# A minibinder against the Amycolatopsis mini-circle protein

The binder covers a surface of the mini-circle protein where helices rich in aromatic residues meet flexible-looking loops and an arginine-bearing strand. All structures here are modelled, and every effect on binding is a computed judgement of the interface, not a measurement.

Target sequence: MVETPEPPPTLADPRALLLGYLDHNAAAILRKLEGLSECDLRRSVLPSGWTPLGMVKHLACTERFWIRYLFAGEDVDFSWPRTADQEWFVAPAEPSADITAFFLAERENCARLAAVTPLDGRAVRTTRRGGAEEHPTFAWILCHLVQSFARHAGHLDVGRELIDGVTGK

Starting binder, 82 residues: MPREHFSDEEEAEILEILELLEKARDPDASDEERDEAFRAYNSFIKNFYGPPFAPDIDDDQDDRPLDYLYQKAKHFYEELRR

Modelled complex:
């Protein structure tokens, strides 16, 4: 996989920074799965119960929610991936490649929307964030995804170290 | 493994939750009705699956509007009903 570096520190364009950090974080997330067996991808080593592959499925579902459902107003197909209503769980028979493909497909959907969406554009649907229904801006959604991906990359760092001792990169 | 079907009690419960979600989607629903529906759904899912299938490390469900939860709950019911 080609590494996705951080955006340059001299960059000032907010769109390029947000999308560049989102790409960087997404690459980091997928790198944390590399080298894990199919069994370990579905292994929970923390009391909270998440698994590495389940985390990636969750992040794909989250991006699909914010980008396609909420911002673009599309309906969500809960039949894909298998039982997307079980967004943290990946069955032994469900190929891990389907989950990583789903994650990458939602990354591509975000990029396509970003190519035609101003940062101050408003979502078609509302979110319950803060107890009130609000139409968030595209910029806010991108910021939320950047922080969510970064936070969960950190969870994957810890989970990976507990599973097989791999740290870093 | 995901569970493949509901017990009779669980099926009755998810049907009650679907009614709560449908009422809470009404534009005239109170904040209390909306909060009840949201909490009932999330509590049911956590109890139905339990860890590791429903980890409690992220409150993303707080972001989801009730129409989204209703559609998700309908799909969940249709997949697992007896």
């Amino acid at each position: 996989m080609v590494e996705t570096p951080e955006p340059p520190p001299t960059l000032a364009d907010p769109r390029a920074l947000l999308l560049g950090y989102l790409d960087h974080n997404a690459a980091a997330i997928l790198r944390k799965l590399e080298g894990l067996s199919e069994c370990d991808l579905r292994r929970s080593v923390l009391p909270s119960g998440w698994t590495p592959l389940g985390m990636v499925k969750h992040l794909a579902c989250t991006e699909r929610f914010w980008i396609r459902y909420l911002f673009a107003g599309e309906d969500v197909d809960f039949s894909w991936p298998r039982t997307a209503d079980q967004e943290w769980f990946v069955a032994p028979a469900e190929p891990s490649a389907d989950i990583t493909a789903f994650f990458l497909a939602e990354r591509e959907n975000c990029a396509r929307l970003a190519a035609v969406t101003p940062l101050d554009g408003r979502a078609v649907r509302t979110t319950r964030r803060g107890g009130a229904e609000e139409h968030p801006t595209f910029a806010w959604i991108l910021c939320h995804l950047v922080q969510s991906f970064a936070r969960h990359a950190g969870h994957l760092d810890v989970g990976r170290e507990l599973i097989d001792g791999v740290t870093g990169k | 493994m995901p569970r493949e079907h509901f017990s009779d009690e669980e099926e009755a419960e998810i049907l009650e939750i679907l009614e709560l979600l449908e009422k809470a989607r009404d534009p005239d629903a109170s904040d209390e009705e909306r909060d009840e529906a949201f909490r009932a759904y999330n509590s049911f899912i956590k109890n139905f699956y339990g860890p590791p299938f429903a980890p409690d490390i992220d409150d993303d469900q707080d972001d989801r509007p009730l129409d989204y939860l209703y559609q998700k709950a309908k799909h969940f019911y249709e997949e697992l009903r007896r």

The binder's long loop runs from target W50 and W88 to target W66 and R129, and its third helix lies against target F65, Y69 and F78. Each variant adds mutations to the incumbent, the best design so far. Mutations are always in the binder, and target residues are labelled as such.

## The long loop and its neighbours

P65L with Y68M gives a large predicted loss. In the incumbent both residues rest on target F65, and Y68 also meets target Y69 and F78. The variant cannot be placed reliably, so its contacts cannot be read.

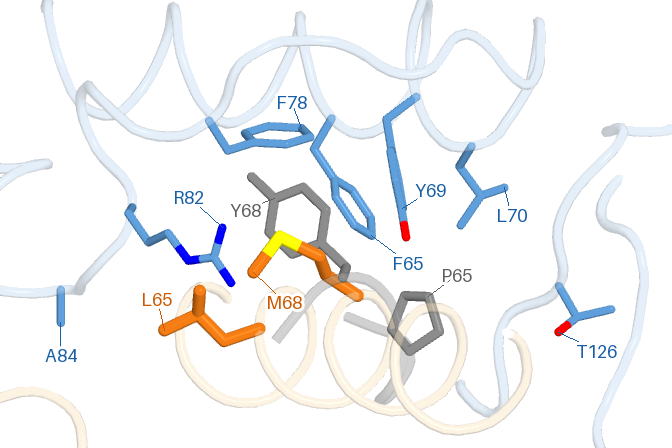
P65L and Y68M near target F65, Y69 and F78, with old side chains gray, new ones orange and target residues blue. Only one of the repeated predictions is pictured each time, with dashes for its possible hydrogen bonds; the text goes by what most predictions agree on, which may be fewer bonds.

P55I with D63Y gives a large predicted gain. D63 lies against target W66 and forms a salt bridge with target R129. Tyrosine keeps the backbone pairing with target R128, hydrogen bonds to target R129, and packs against target W66, T127, R129, W140 and H144. A broad ring plausibly suits this aromatic site better than a small carboxylate. I55 makes no lasting contact, which points to Y63, though neither mutation is tested alone. Both carry forward in the new incumbent.

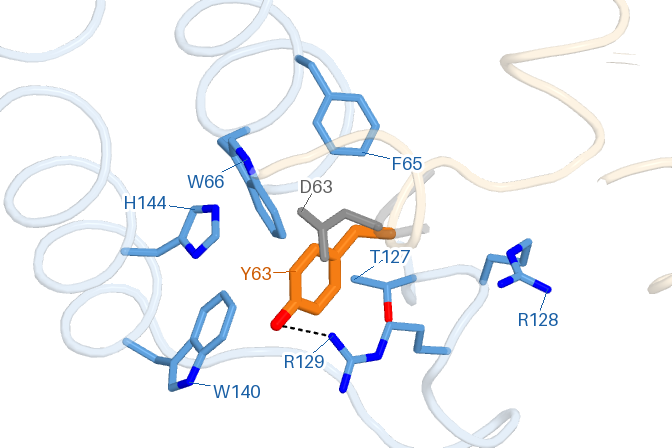
D63Y among target W66, T127, R129, W140 and H144.

R64N with E79Y is predicted to bind much worse. N64 still touches target F65 but lacks arginine's salt bridge to target E87, while Y79 trades a salt bridge to target R82 for packing on target T83. The binder shifts and I57 leaves target W50 and W88, which may add to the cost.

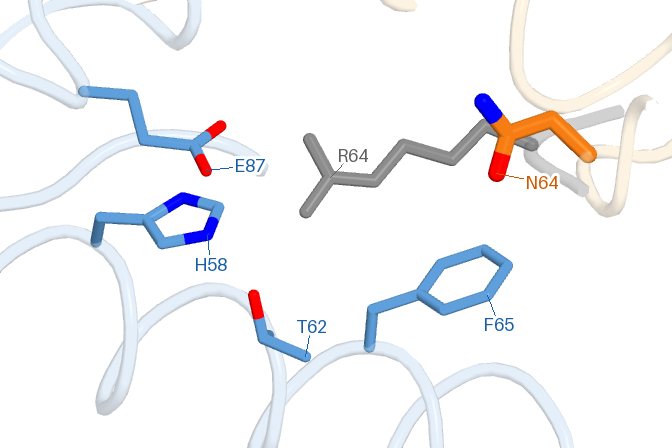
R64N near target F65 and E87.

Combining P65E and H75Q produces a large predicted loss. P65 sits on target F65 and Y69, and H75 packs on target F78 and S79 while hydrogen bonding to the former's backbone. A charge may be unwelcome among these rings, but the variant has no dependable pose in which to check.

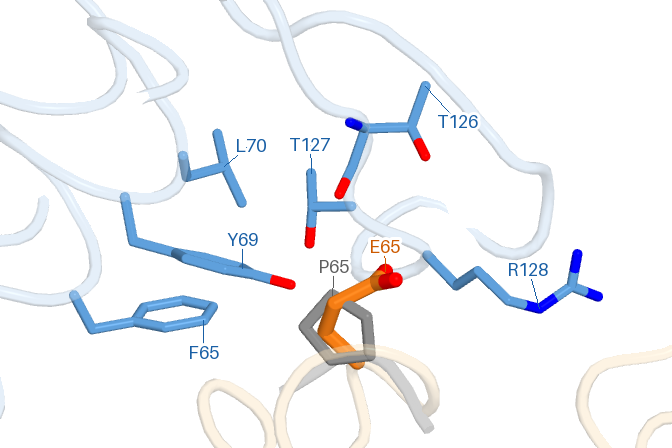
P65E beside target F65, Y69 and L70.

R34K with P52V is predicted to bind better. K34 packs against target R128, where arginine has no stable contact, while valine, like proline, only grazes target S48 and G49. The binder shifts, bringing P65 onto target L70 and K72 onto target T83, so the benefit may lie in the overall fit. This variant becomes the incumbent, and both mutations are kept.

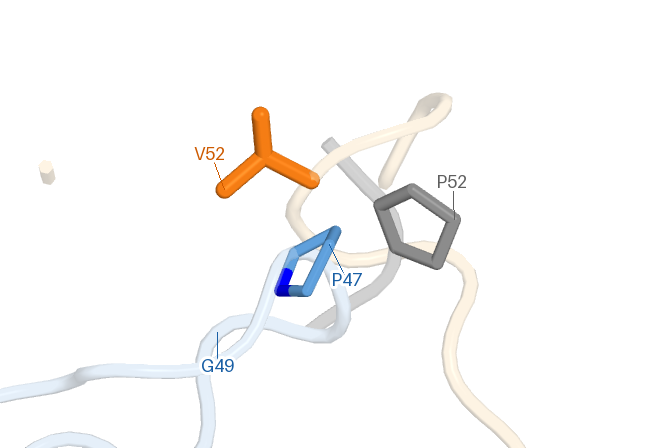
P52V near target P47 and G49.

## The helices and the target loop around T83

For D67K with E79M, the result is a predicted loss. Position 67 goes from brushing target Y69 to placing a positive charge near target R125, where repulsion is likely. Methionine gives up glutamate's packing on target R82 and T83 and its hydrogen bonds to the backbone of target T83 and A84.

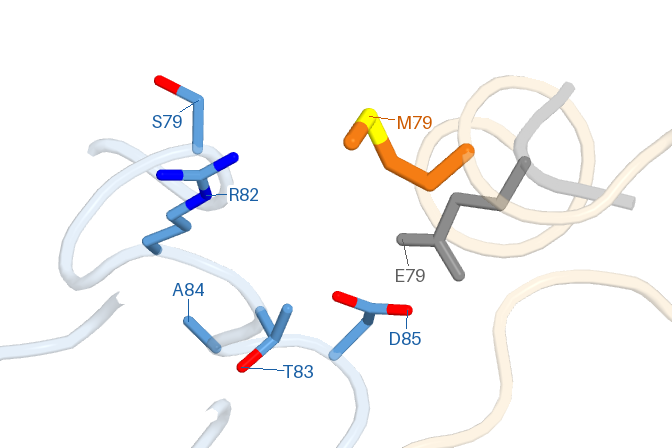
E79M near target R82, T83, A84 and D85.

Y49F with Q71I is predicted to bind worse. Y49 packs on target Q86 and hydrogen bonds to the backbone of target T83. Phenylalanine has no hydroxyl for that bond and rests on target D85 instead. Position 71 touches target F78 either way.

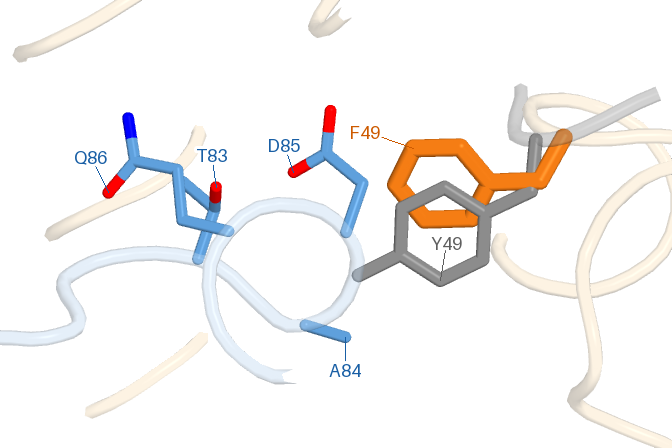
Y49F beside target T83, D85 and Q86.

Pairing Y49F with D56M brings a large predicted loss. M56 reaches target W50 and W88, where aspartate has no steady contact, and F49 packs along target T83 to D85 without the hydrogen bond. The added hydrophobic contact does not ensure a better interface.

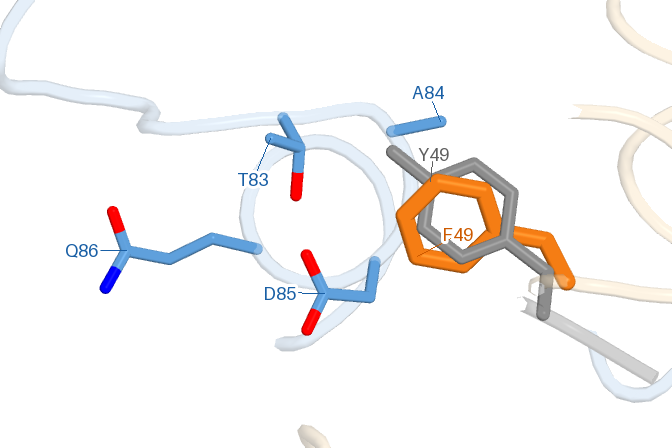
Y49F along target T83 to Q86.

K34L with F76R yields a predicted loss. Leucine lets go of target R128. Arginine leaves the phenylalanine's place on target T83 and A84 to pack on target D85 and Q86, forming a salt bridge with the aspartate. The binder shifts and D35 loses its salt bridge to target R128, so the new ion pair apparently fails to compensate.

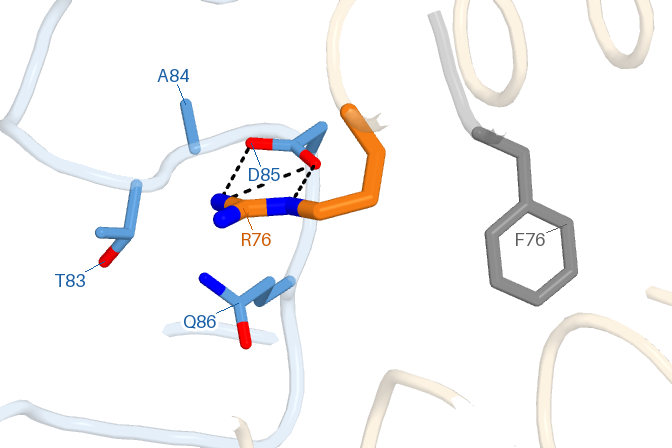
F76R near target T83, A84, D85 and Q86.

F53Y with E79A leaves predicted binding about the same, and the incumbent stays. Position 53 hardly touches the target before or after. Alanine loses the grip of E79 on target R82 to A84, and K72, F76 and L80 slip off target T83 and A84. Those contacts therefore appear dispensable here, a caution against blaming them for other outcomes.

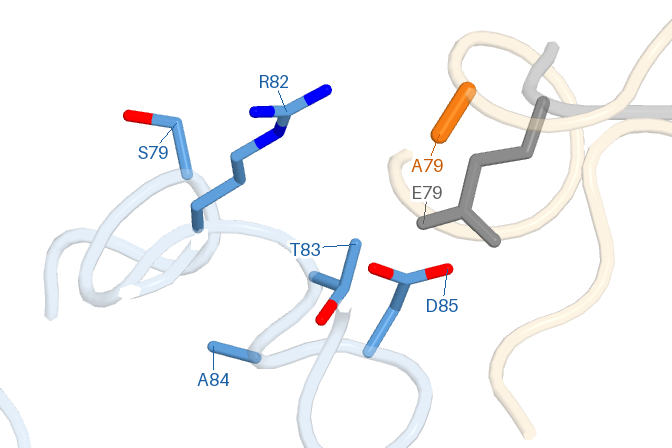
E79A near target R82, T83 and A84.

## The aromatic patch and the R128 strand

With F38E and Y68L, the predicted loss is large. E38 gains a salt bridge to target R128, which phenylalanine only skims. L68 still touches target F65, Y69 and F78, but the backbone hydrogen bond to target Y69 disappears. Leucine may fill this aromatic patch less well than a flat ring.

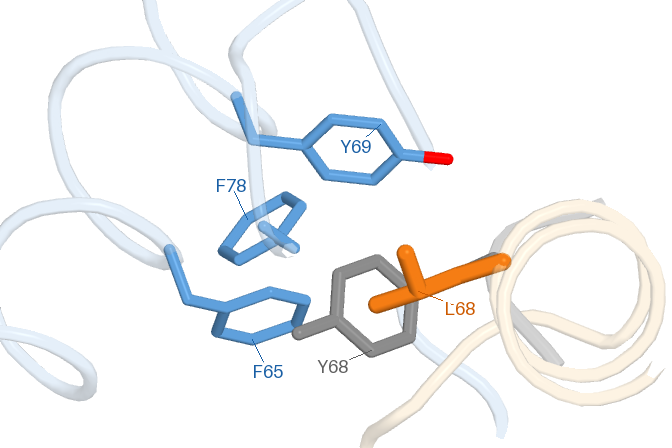
Y68L against target F65, Y69 and F78.

I55L with P65N makes little predicted difference and is not adopted. Leucine packs on target S48 as isoleucine does. Asparagine keeps target F65 and exchanges packing on target L70 for a hydrogen bond to the backbone of target T126. Proline is thus not essential, and a small, uncharged polar residue can serve.

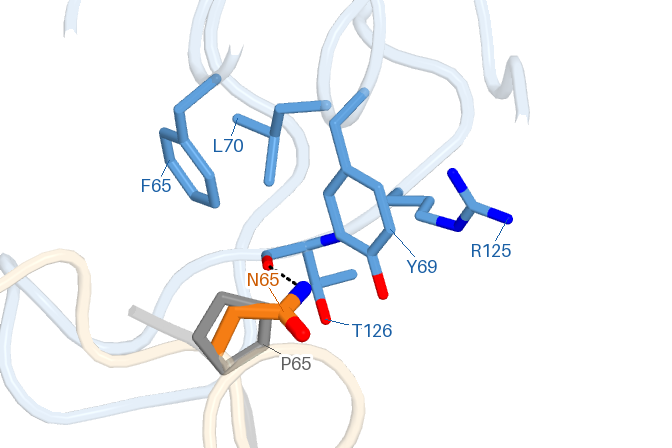
P65N near target F65, L70 and T126.

D35Q with F53V is predicted to bind worse. Neutral glutamine cannot keep the salt bridge to target R128 and scarcely touches it. Position 53 stays marginal, grazing target W88 instead of Q86, so the missing charge is the likelier cause.

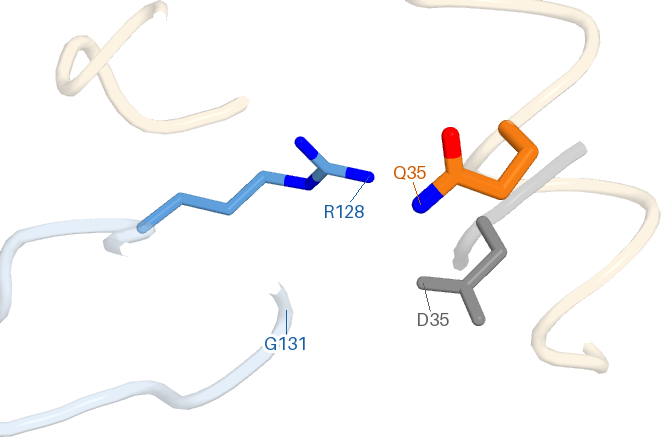
D35Q near target R128 and G131.

## The tryptophans and the flanking contacts

I57A with D60S causes a large predicted loss. I57 nestles among target W50, W88, H152 and H155, with a backbone hydrogen bond to target R151. D60 hydrogen bonds to target W66 and H144. Neither shorter replacement holds a contact, suggesting that reach matters at one or both sites.

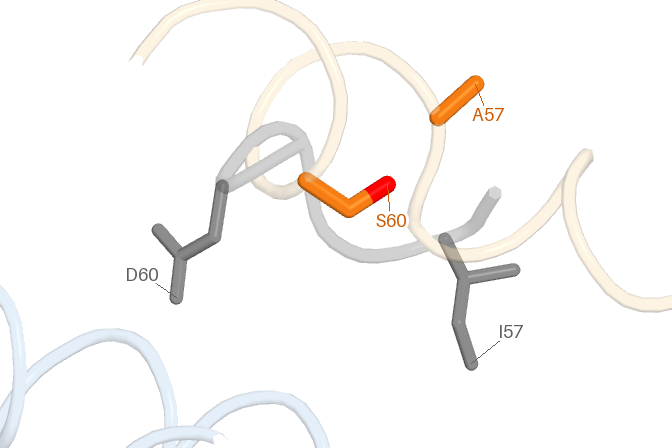
I57A and D60S, with the old binder overlaid on the new pose and no target residue near enough to draw.

Y49L with R64L gives a predicted loss. L64 keeps arginine's contact with target F65. L49 packs on target A84 and D85 but, like phenylalanine, cannot hydrogen bond through its side chain to target T83. The recurring pattern suggests a role for the hydroxyl, though it is never tested alone.

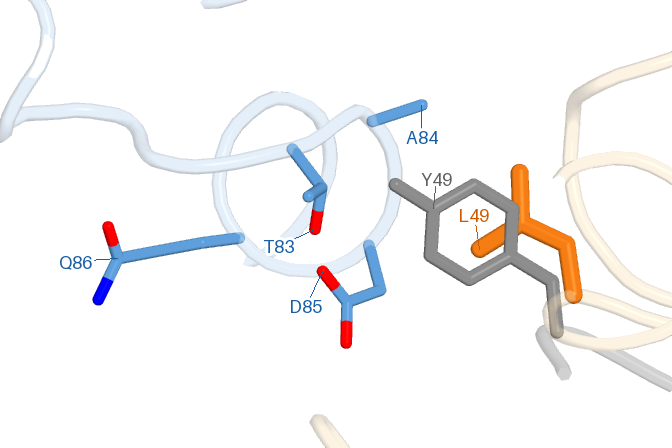
Y49L beside target T83, A84 and D85.

Y41V with E79Q is predicted to bind far worse. Position 41 loses a faint contact with target T83, and Q79 leaves target R82 to A84 and only brushes target D85. Alanine does the same with no overall predicted cost, so these contacts do not explain the drop. Y41 might help support the binder's own fold.

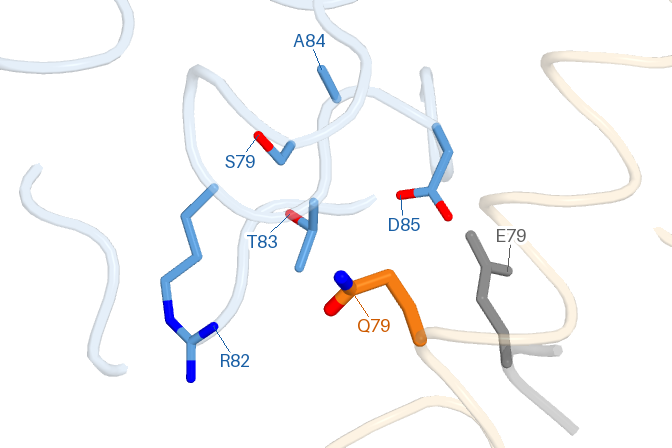
E79Q near target R82, T83, A84 and D85.

I55V with Q71M results in a large predicted loss. Valine leaves target S48 and barely reaches target W88, while methionine keeps glutamine's contact with target F78. Elsewhere, D60 loses its hydrogen bond to target W66. Such modest changes do not readily account for the size of the effect.

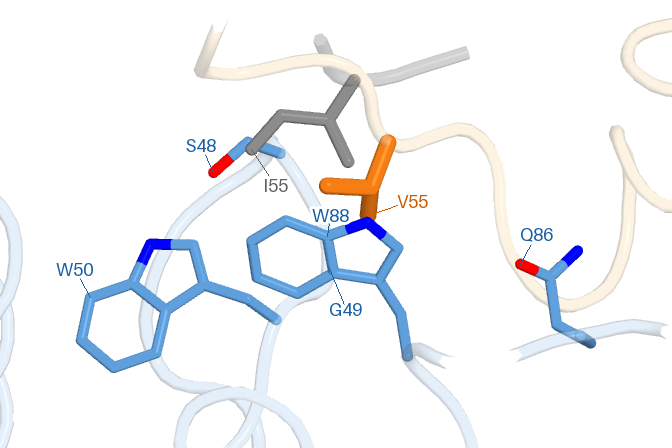
I55V near target S48, W50 and W88.

## What the target wants from a binder

The best design carries R34K, P52V, P55I and D63Y. It has a confidently modelled interface and is predicted to bind far better than the start.

Final binder: MPREHFSDEEEAEILEILELLEKARDPDASDEEKDEAFRAYNSFIKNFYGPVFAIDIDDDQDYRPLDYLYQKAKHFYEELRR

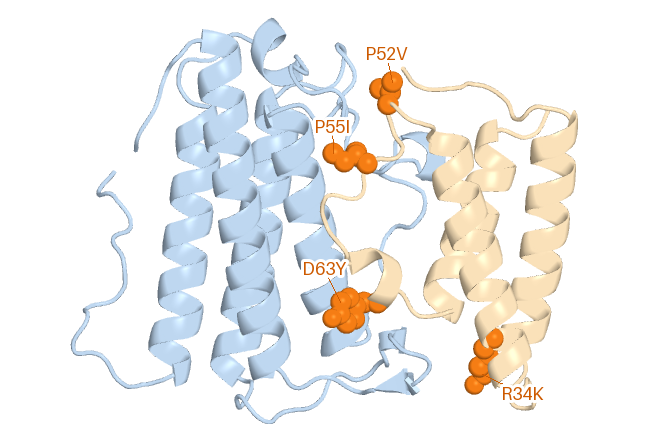
The final complex, with the target pale blue, the binder pale orange and side chains that differ from the start as orange spheres.

Because the mutations come in pairs, single-position preferences are inferences. The predictions favor a binder loop with tyrosine at 63 against target W66, R129 and W140, a bulky hydrophobe at 57 between target W50 and W88, and aspartate at 60 within reach of target W66 and H144. They also favor tyrosine at 68 on target F65, Y69 and F78, tyrosine at 49 for the backbone of target T83, and K34 with an acidic D35 beside target R128. Binder position 55 accepts isoleucine or leucine, 65 accepts proline or asparagine, and 79 tolerates alanine.

The predictions argue against shortening binder residues 57 and 60, removing the ring at 68 or the hydroxyl at 49, and putting a positive charge near target R125. A new salt bridge or hydrophobic patch is not enough when the same variant disturbs the existing fit.